The target is an EVE domain-containing protein from Bacillus.

Target sequence: MPKAYLVNTNKSQNPLNEAEMLEEQKVAAYYSPWKYLINHIEANDMVFLYSNGNGIIARGIGSGIIEKAGEEDLEHFMPLLQFEKLEEPLPPSGIVQLAQGVTDENYKIKWNQTLIHLQGFIGEEIWRYITKNNL

Starting minibinder sequence: MSEIEKLIKKLIKLLEKIAIENEDYSEGLQNANQRLRKILSEYRKSGGKTKITKEEIVESAKSALSEDEEAAFAKEAIDKVLQ

Here is the predicted structure of the unmutated complex.
Amino acid sequence: MPKAYLVNTNKSQNPLNEAEMLEEQKVAAYYSPWKYLINHIEANDMVFLYSNGNGIIARGIGSGIIEKAGEEDLEHFMPLLQFEKLEEPLPPSGIVQLAQGVTDENYKIKWNQTLIHLQGFIGEEIWRYITKNNL
Amino acid sequence: MSEIEKLIKKLIKLLEKIAIENEDYSEGLQNANQRLRKILSEYRKSGGKTKITKEEIVESAKSALSEDEEAAFAKEAIDKVLQ
Repeated sequence: MPKAYLVNTNKSQNPLNEAEMLEEQKVAAYYSPWKYLINHIEANDMVFLYSNGNGIIARGIGSGIIEKAGEEDLEHFMPLLQFEKLEEPLPPSGIVQLAQGVTDENYKIKWNQTLIHLQGFIGEEIWRYITKNNL
Repeated sequence: MSEIEKLIKKLIKLLEKIAIENEDYSEGLQNANQRLRKILSEYRKSGGKTKITKEEIVESAKSALSEDEEAAFAKEAIDKVLQ
């Protein structure tokens, strides 16, 4: 079963990083060791781009292709298939509610991680909600 | 290499080491690392003329960190670099 990931876009420190991910339809992480987090994402995994203070702003499917860019390969990235930018962000409270709906009321997300792993069935619930509500 | 540049580089590597050794790939550690890299770049572009103190560099890195337990550990480690 494919996994799911929330990946922070690093907007607070460099808003160009988030803009580039959206424009190039990719998920990326920057500098060692954070750039190696991209290696956890496999083909067909669900990827949600998370913007701190806003929520999920885009989604896509991992291509499984790991590419490198920048001086000394400072950036690792993965092109995303079926990439869609949301019209309105799905806020953190909505994400938690969806996850709790398929797990339990005590389920928690550790928001301060660059890459957050979610079980596939949680990712599917979030994906379905975004699709159904035309986000 | 100036003492300022040496401090910035040491802090950059410290944060990377903390992330690896504690398996803590927090956005806060990443933010602090990137902020230090930005300060280093600006310092170099100025030819070392930027008027920034060691204390200001340390506080800038600490302010980028989050308030979770991993951040507390990293803040303590950063402070010890000035000893």

All structures and binding changes described here were predicted by computation, and none was measured at the bench.

The first variant, L29K, was predicted to bind worse than the starting design, which served as the baseline until a variant improved on it. Leu29, in the binder's second helix, lay against the target's Trp34. Lysine still reached that ring, but the binder's Ala19 and Tyr25 lost touch with it, and new contacts with the target's Gln13 and Gln113 did not compensate. A flexible, charged side chain probably made a poorer partner than leucine in the nonpolar cluster around the tryptophan. Leu29 was kept.

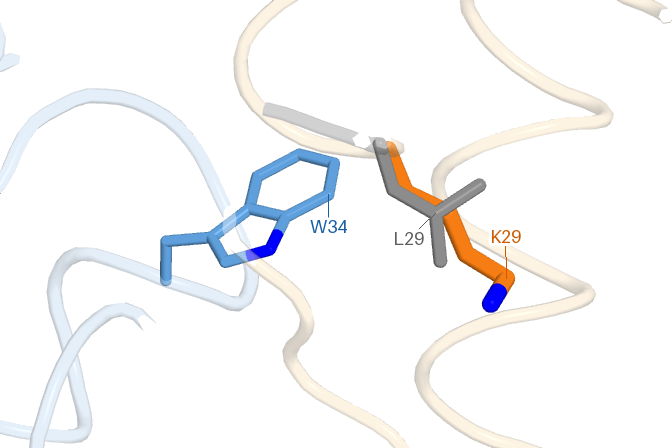
L29K beside the target's Trp34, with the old side chain in gray, the new one in orange and target residues in blue. The close-ups each come from a single predicted structure, whose polar contacts are dashed; some don't hold up in repeat predictions, and the text doesn't count them.

D24N left predicted binding about the same. Asp24, in the loop between the binder's first two helices, only grazed the target's Gln113, and asparagine made no lasting contact. Elsewhere the binder gained contact with the target's Asn112 and Gln13 while losing some with Trp34 and Asn10. The charge at this peripheral position seemed to matter little, and the baseline was unchanged.

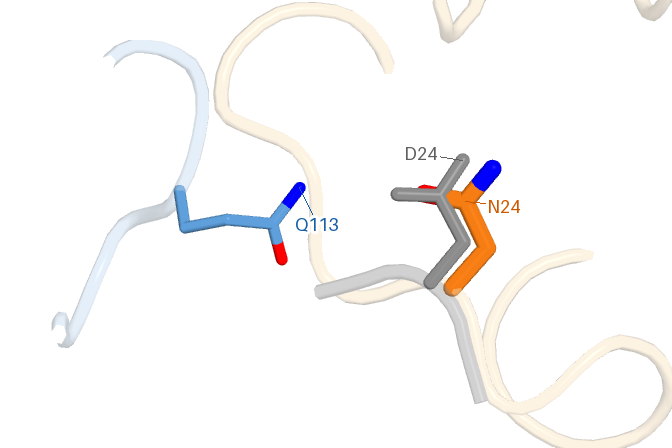
D24N with the target's Gln113.

N31D also made no appreciable predicted difference. On the binder's second helix, Asn31 formed a hydrogen bond with the target's Asn10 and rested against Gln13. Aspartate, similar in shape but lacking the amide donor, kept the Gln13 contact and lost the hydrogen bond. That bond apparently contributed little, as is common where water can take the place of a polar partner. Asn31 stayed.

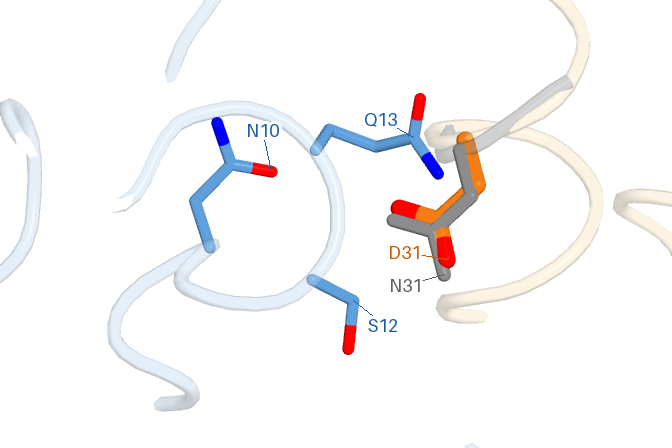
N31D with the target's Asn10, Ser12 and Gln13.

With E27A, the prediction was again essentially level. Glu27, at the start of the binder's second helix, touched the target's Asn8, hydrogen-bonded to Asn52 and made a main-chain hydrogen bond with Asn112. Alanine preserved only the main-chain bond. Since most of the side chain could be removed without penalty, the glutamate's interactions may have done little more than repay the cost of drawing a charge out of water. The change was not adopted.

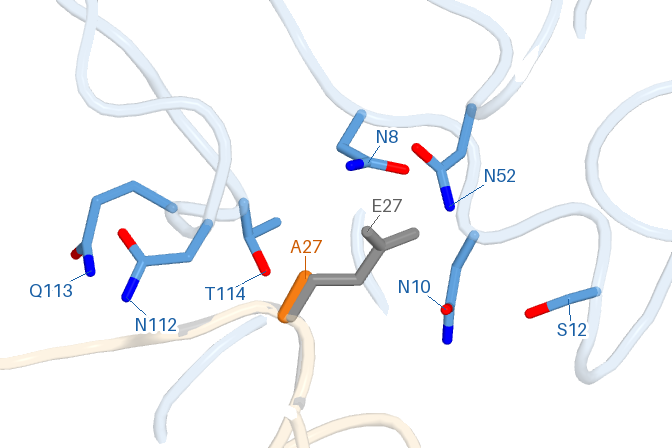
E27A among target residues including Asn8, Asn10, Asn52 and Asn112.

E27L gave a predicted gain. Leucine gave up the hydrogen bond to the target's Asn52 but kept the main-chain bond to Asn112, and its side chain nestled against Asn8, Asn10, Asn112 and Thr114. Hydrogen bonds also appeared from the binder's Asp24 to the target's Gln113 and from the binder's Gln34 to the target's Asn14. Although polar residues lined this site, it seemed to reward nonpolar bulk, which can sit against amide faces and a threonine methyl group without needing hydrogen-bond partners. This variant became the baseline.

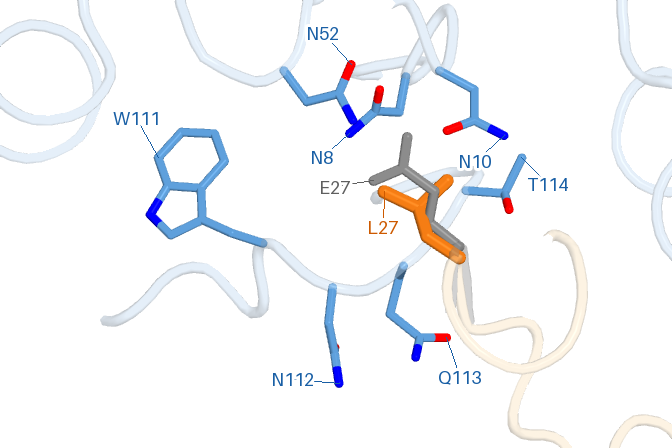
E27L among target residues including Asn8, Asn10, Asn52, Asn112 and Thr114.

A further predicted gain came from R37H. Arg37, farther along the binder's second helix, lay against the target's Tyr31, and histidine did the same. The binder's Glu16 gained a hydrogen bond to the target's Ser32, and the main chain of its Tyr25 gained one to Trp34, while its Gln30 lost one to the backbone of the target's Tyr30. A compact ring may have suited the tyrosine better than a long, mobile cation, though the contacts alone did not establish the cause. The baseline now carried E27L+R37H.

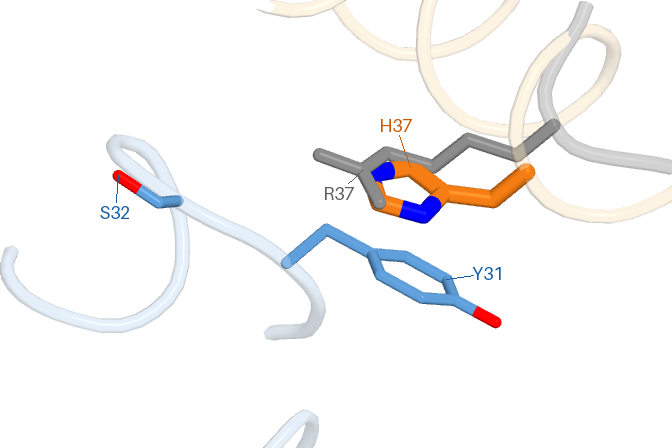
R37H next to the target's Tyr31 and Ser32.

E70D was neutral in the prediction. Glu70, on the binder's fourth helix, had formed a salt bridge with the target's Lys110 in the starting design, but in the current baseline it merely brushed Asn112. The shorter aspartate had no persistent contact, and nothing else shifted. There was evidently little to lose at this edge of the interface, and Glu70 was retained.

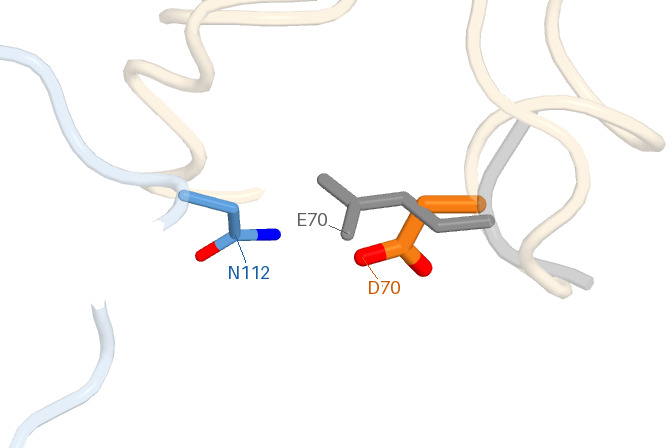
E70D with the target's Asn112.

L29I produced a predicted loss. Like leucine, isoleucine touched the target's Trp34, but the neighboring binder loop lost hydrogen bonds from Asp24 to the target's Gln113 and from the Tyr25 main chain to Trp34 and Gln113. The binder's Leu27 gained contact with Asn112 and Gln113 without making up the difference. Isoleucine branches closer to the backbone than leucine, which may have unsettled the fit of the loop. Together with the lysine result, this suggested that position 29 depended on leucine's shape as well as its nonpolar character, and leucine remained.

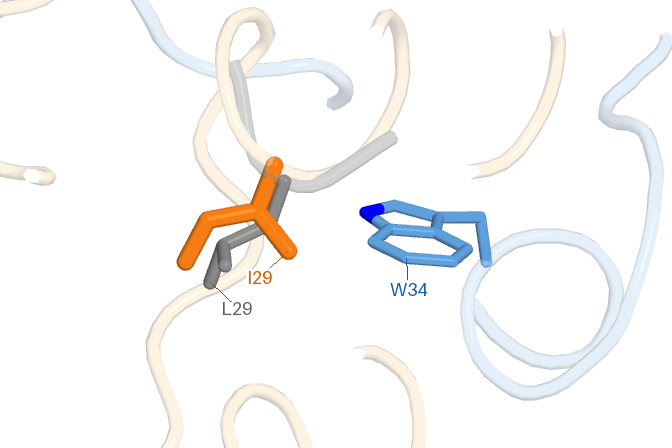
L29I beside the target's Trp34.

L27A was predicted to bind far worse. Alanine held on to the main-chain bond with the target's Asn112 but lost leucine's contacts with Asn8, Asn10 and Thr114. The hydrogen bonds that had arrived with R37H also disappeared, although the binder's Gln30 picked up bonds to the target's Asn10 and the Tyr30 backbone. Alanine had been harmless as a replacement for glutamate and was costly as a replacement for leucine, which supported the view that filling this site, beyond simply removing a charge, had produced the earlier gain. Leu27 was kept.

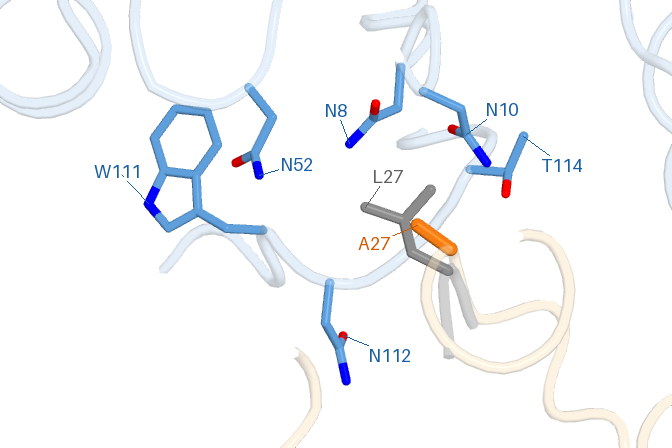
L27A among target residues including Asn8, Asn10, Asn112 and Thr114.

Y25H led to a predicted loss. From the binder's loop, Tyr25 spread across the target's Pro33, Trp34 and Leu37, while its main chain hydrogen-bonded to Trp34, Gln113 and Thr114. Histidine kept the bonds to Thr114 and side-chain contact with Trp34 and Leu37, but lost Pro33 and the other main-chain bonds. The binder's Asp24 and Ser26 also lost their hydrogen bonds to the target. The smaller, more polar ring probably covered this hydrophobic patch less well, and the baseline stood.

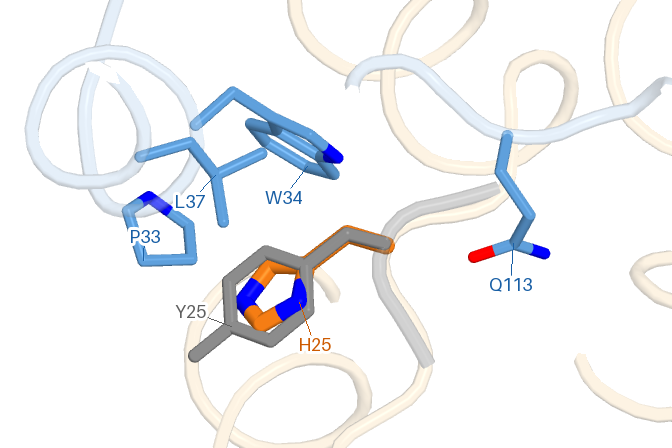
Y25H with the target's Pro33, Trp34, Leu37 and Gln113.

L27Q was likewise predicted to bind worse. Glutamine behaved much as the original glutamate had, touching the target's Asn8, hydrogen-bonding to Asn52 and keeping the main-chain bond to Asn112. It did not reproduce leucine's contacts with Asn10 and Thr114. Even without a charge, a polar side chain bonded to Asn52 appeared to be worth less than a snug nonpolar fit, so Leu27 stayed.

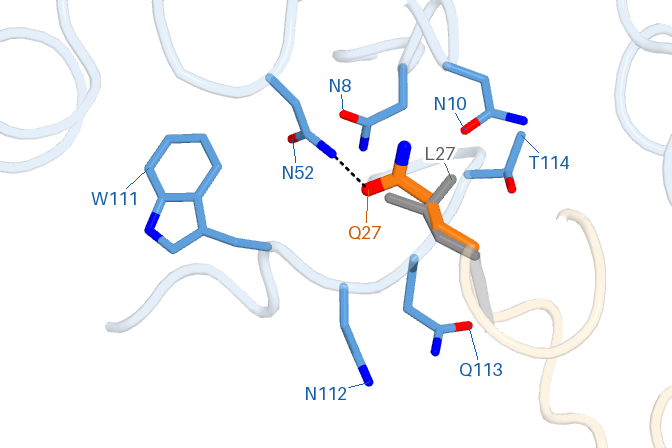
L27Q among target residues including Asn8, Asn10, Asn52 and Thr114.

N33Y brought a large predicted loss. Asn33, in the binder's second helix, sat against the target's Trp34, and tyrosine reached both Trp34 and Tyr31. However, the binder's Glu16 lost contact with the target's Pro33, and the hydrogen bonds from Asp24 to Gln113 and from the Tyr25 main chain to Trp34 were broken. A few contacts formed elsewhere, including some with the target's Asn112. The ring may have been too bulky for the space, nudging the first helix and loop out of position. The change was discarded.

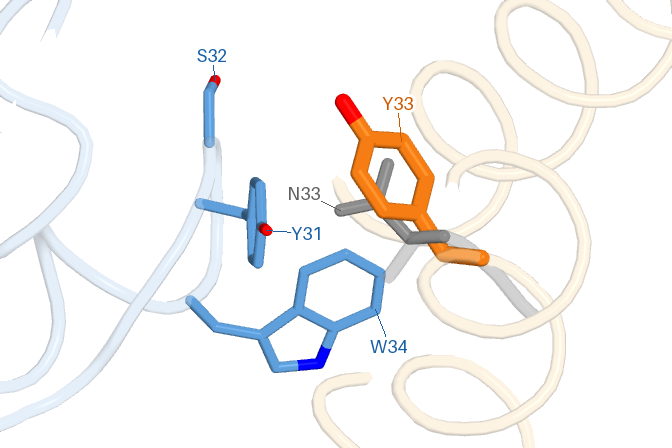
N33Y with the target's Tyr31, Ser32 and Trp34.

N33V was predicted to bind better. Valine also extended asparagine's Trp34 contact to include the target's Tyr31, but it left the binder loop's hydrogen bonds intact. The binder's Gln30 recovered its bond to the backbone of the target's Tyr30, while Glu16 lost its bond to Ser32. Because tyrosine had touched the same aromatic residues, the difference probably lay in size: a small nonpolar group could meet both rings without crowding its neighbors. The baseline became E27L+R37H+N33V.

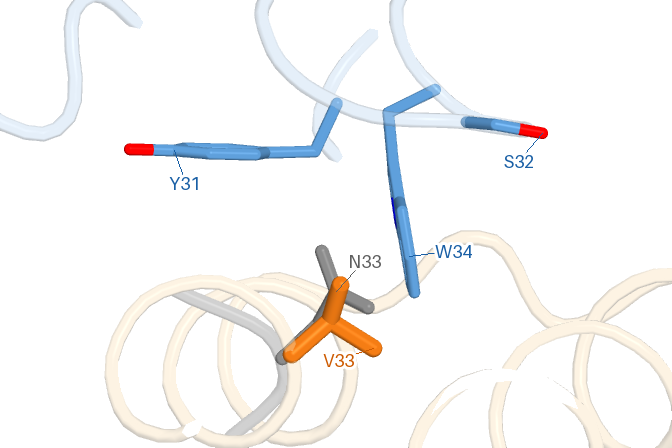
N33V with the target's Tyr31, Ser32 and Trp34.

For Y25L, the result was a predicted loss. Leucine still touched the target's Pro33, Trp34 and Leu37, yet all the main-chain hydrogen bonds from position 25 to Trp34, Gln113 and Thr114 vanished, as did the bond from the binder's Asp24 to Gln113. Nonpolar contact alone was therefore not enough. The broad, flat tyrosine ring may also have held the loop where its backbone could pair with the target. Tyr25 was retained.

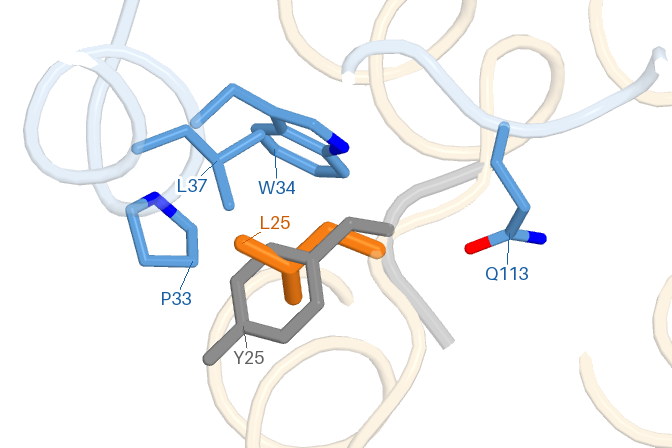
Y25L with the target's Pro33, Trp34, Leu37 and Gln113.

E23S had no clear effect on predicted binding. Glu23, in the same binder loop, made only glancing contact with the target's Gln113, as did serine, and the rest of the interface was unaltered. Neither length nor charge seemed important here, and the baseline did not change.

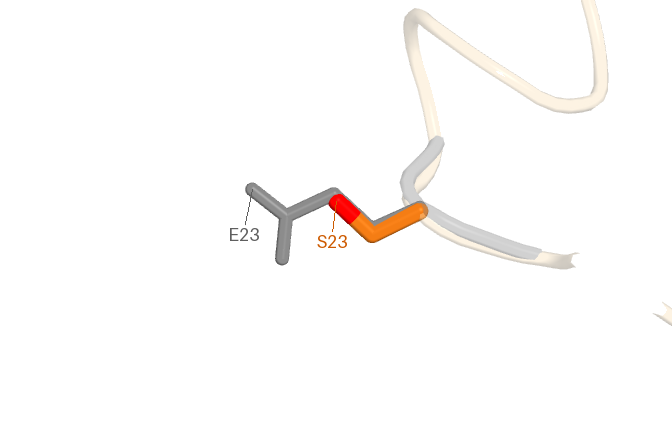
E23S, with no target residue close enough to be drawn.

Y25H, tried again on the baseline containing Val33, was once more predicted to bind worse. This time histidine preserved the main-chain bonds to the target's Trp34, Gln113 and Thr114, but it again missed Pro33, and the binder's Asp24 again lost its bond to Gln113. Those shared losses suggested that an intact backbone pairing could not compensate for incomplete coverage of the patch. Tyr25 remained.

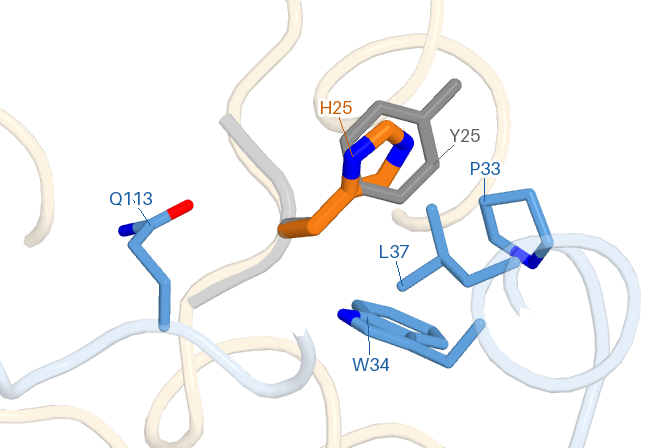
Y25H in the Val33 background, with the target's Pro33, Trp34, Leu37 and Gln113.

The best design overall carried E27L+N33V+R37H and was predicted to bind far better than the starting design, with a confidently modelled interface.

Final sequence: MSEIEKLIKKLIKLLEKIAIENEDYSLGLQNAVQRLHKILSEYRKSGGKTKITKEEIVESAKSALSEDEEAAFAKEAIDKVLQ

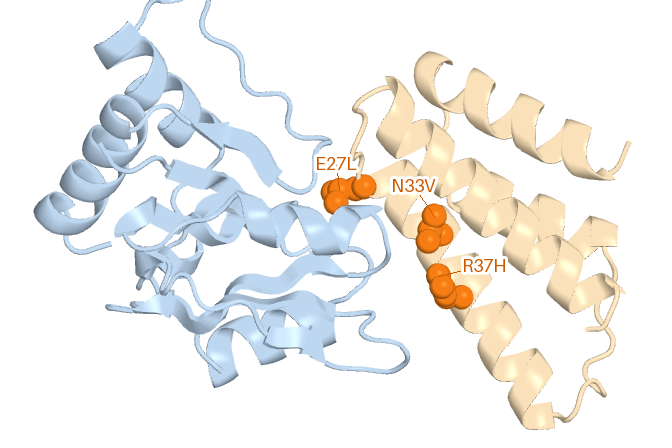
The whole final complex, with the target in pale blue, the binder in pale orange and the side chains that differ from the start as orange spheres.

The predictions favored a binder that covered the target's Tyr31, Pro33, Trp34 and Leu37 with closely fitting side chains while its main chain hydrogen-bonded to the Asn112 to Thr114 loop. The binder's Tyr25 linked these regions, and neither histidine nor leucine matched its large aromatic ring. Position 27 did best with leucine filling the site formed by the target's Asn8, Asn10 and Thr114. Beside the target's aromatic residues, the preferred side chains were leucine at 29, a small nonpolar valine at 33 and histidine over arginine at 37. The binder's Glu16, Ala19, Ile20, Ser26, Gln30 and Gln34 also made contact but were never varied, while positions 23, 24, 31 and 70 tolerated the single polar substitution tried at each.

The predictions argued against a tiny or polar side chain at 27, lysine or isoleucine at 29, a bulky ring at 33 and anything that loosened the loop around Tyr25. Side-chain hydrogen bonds to the target's Asn52 or Asn10 appeared to add little, and the modelled fit of each side chain mattered more than how many target residues it reached.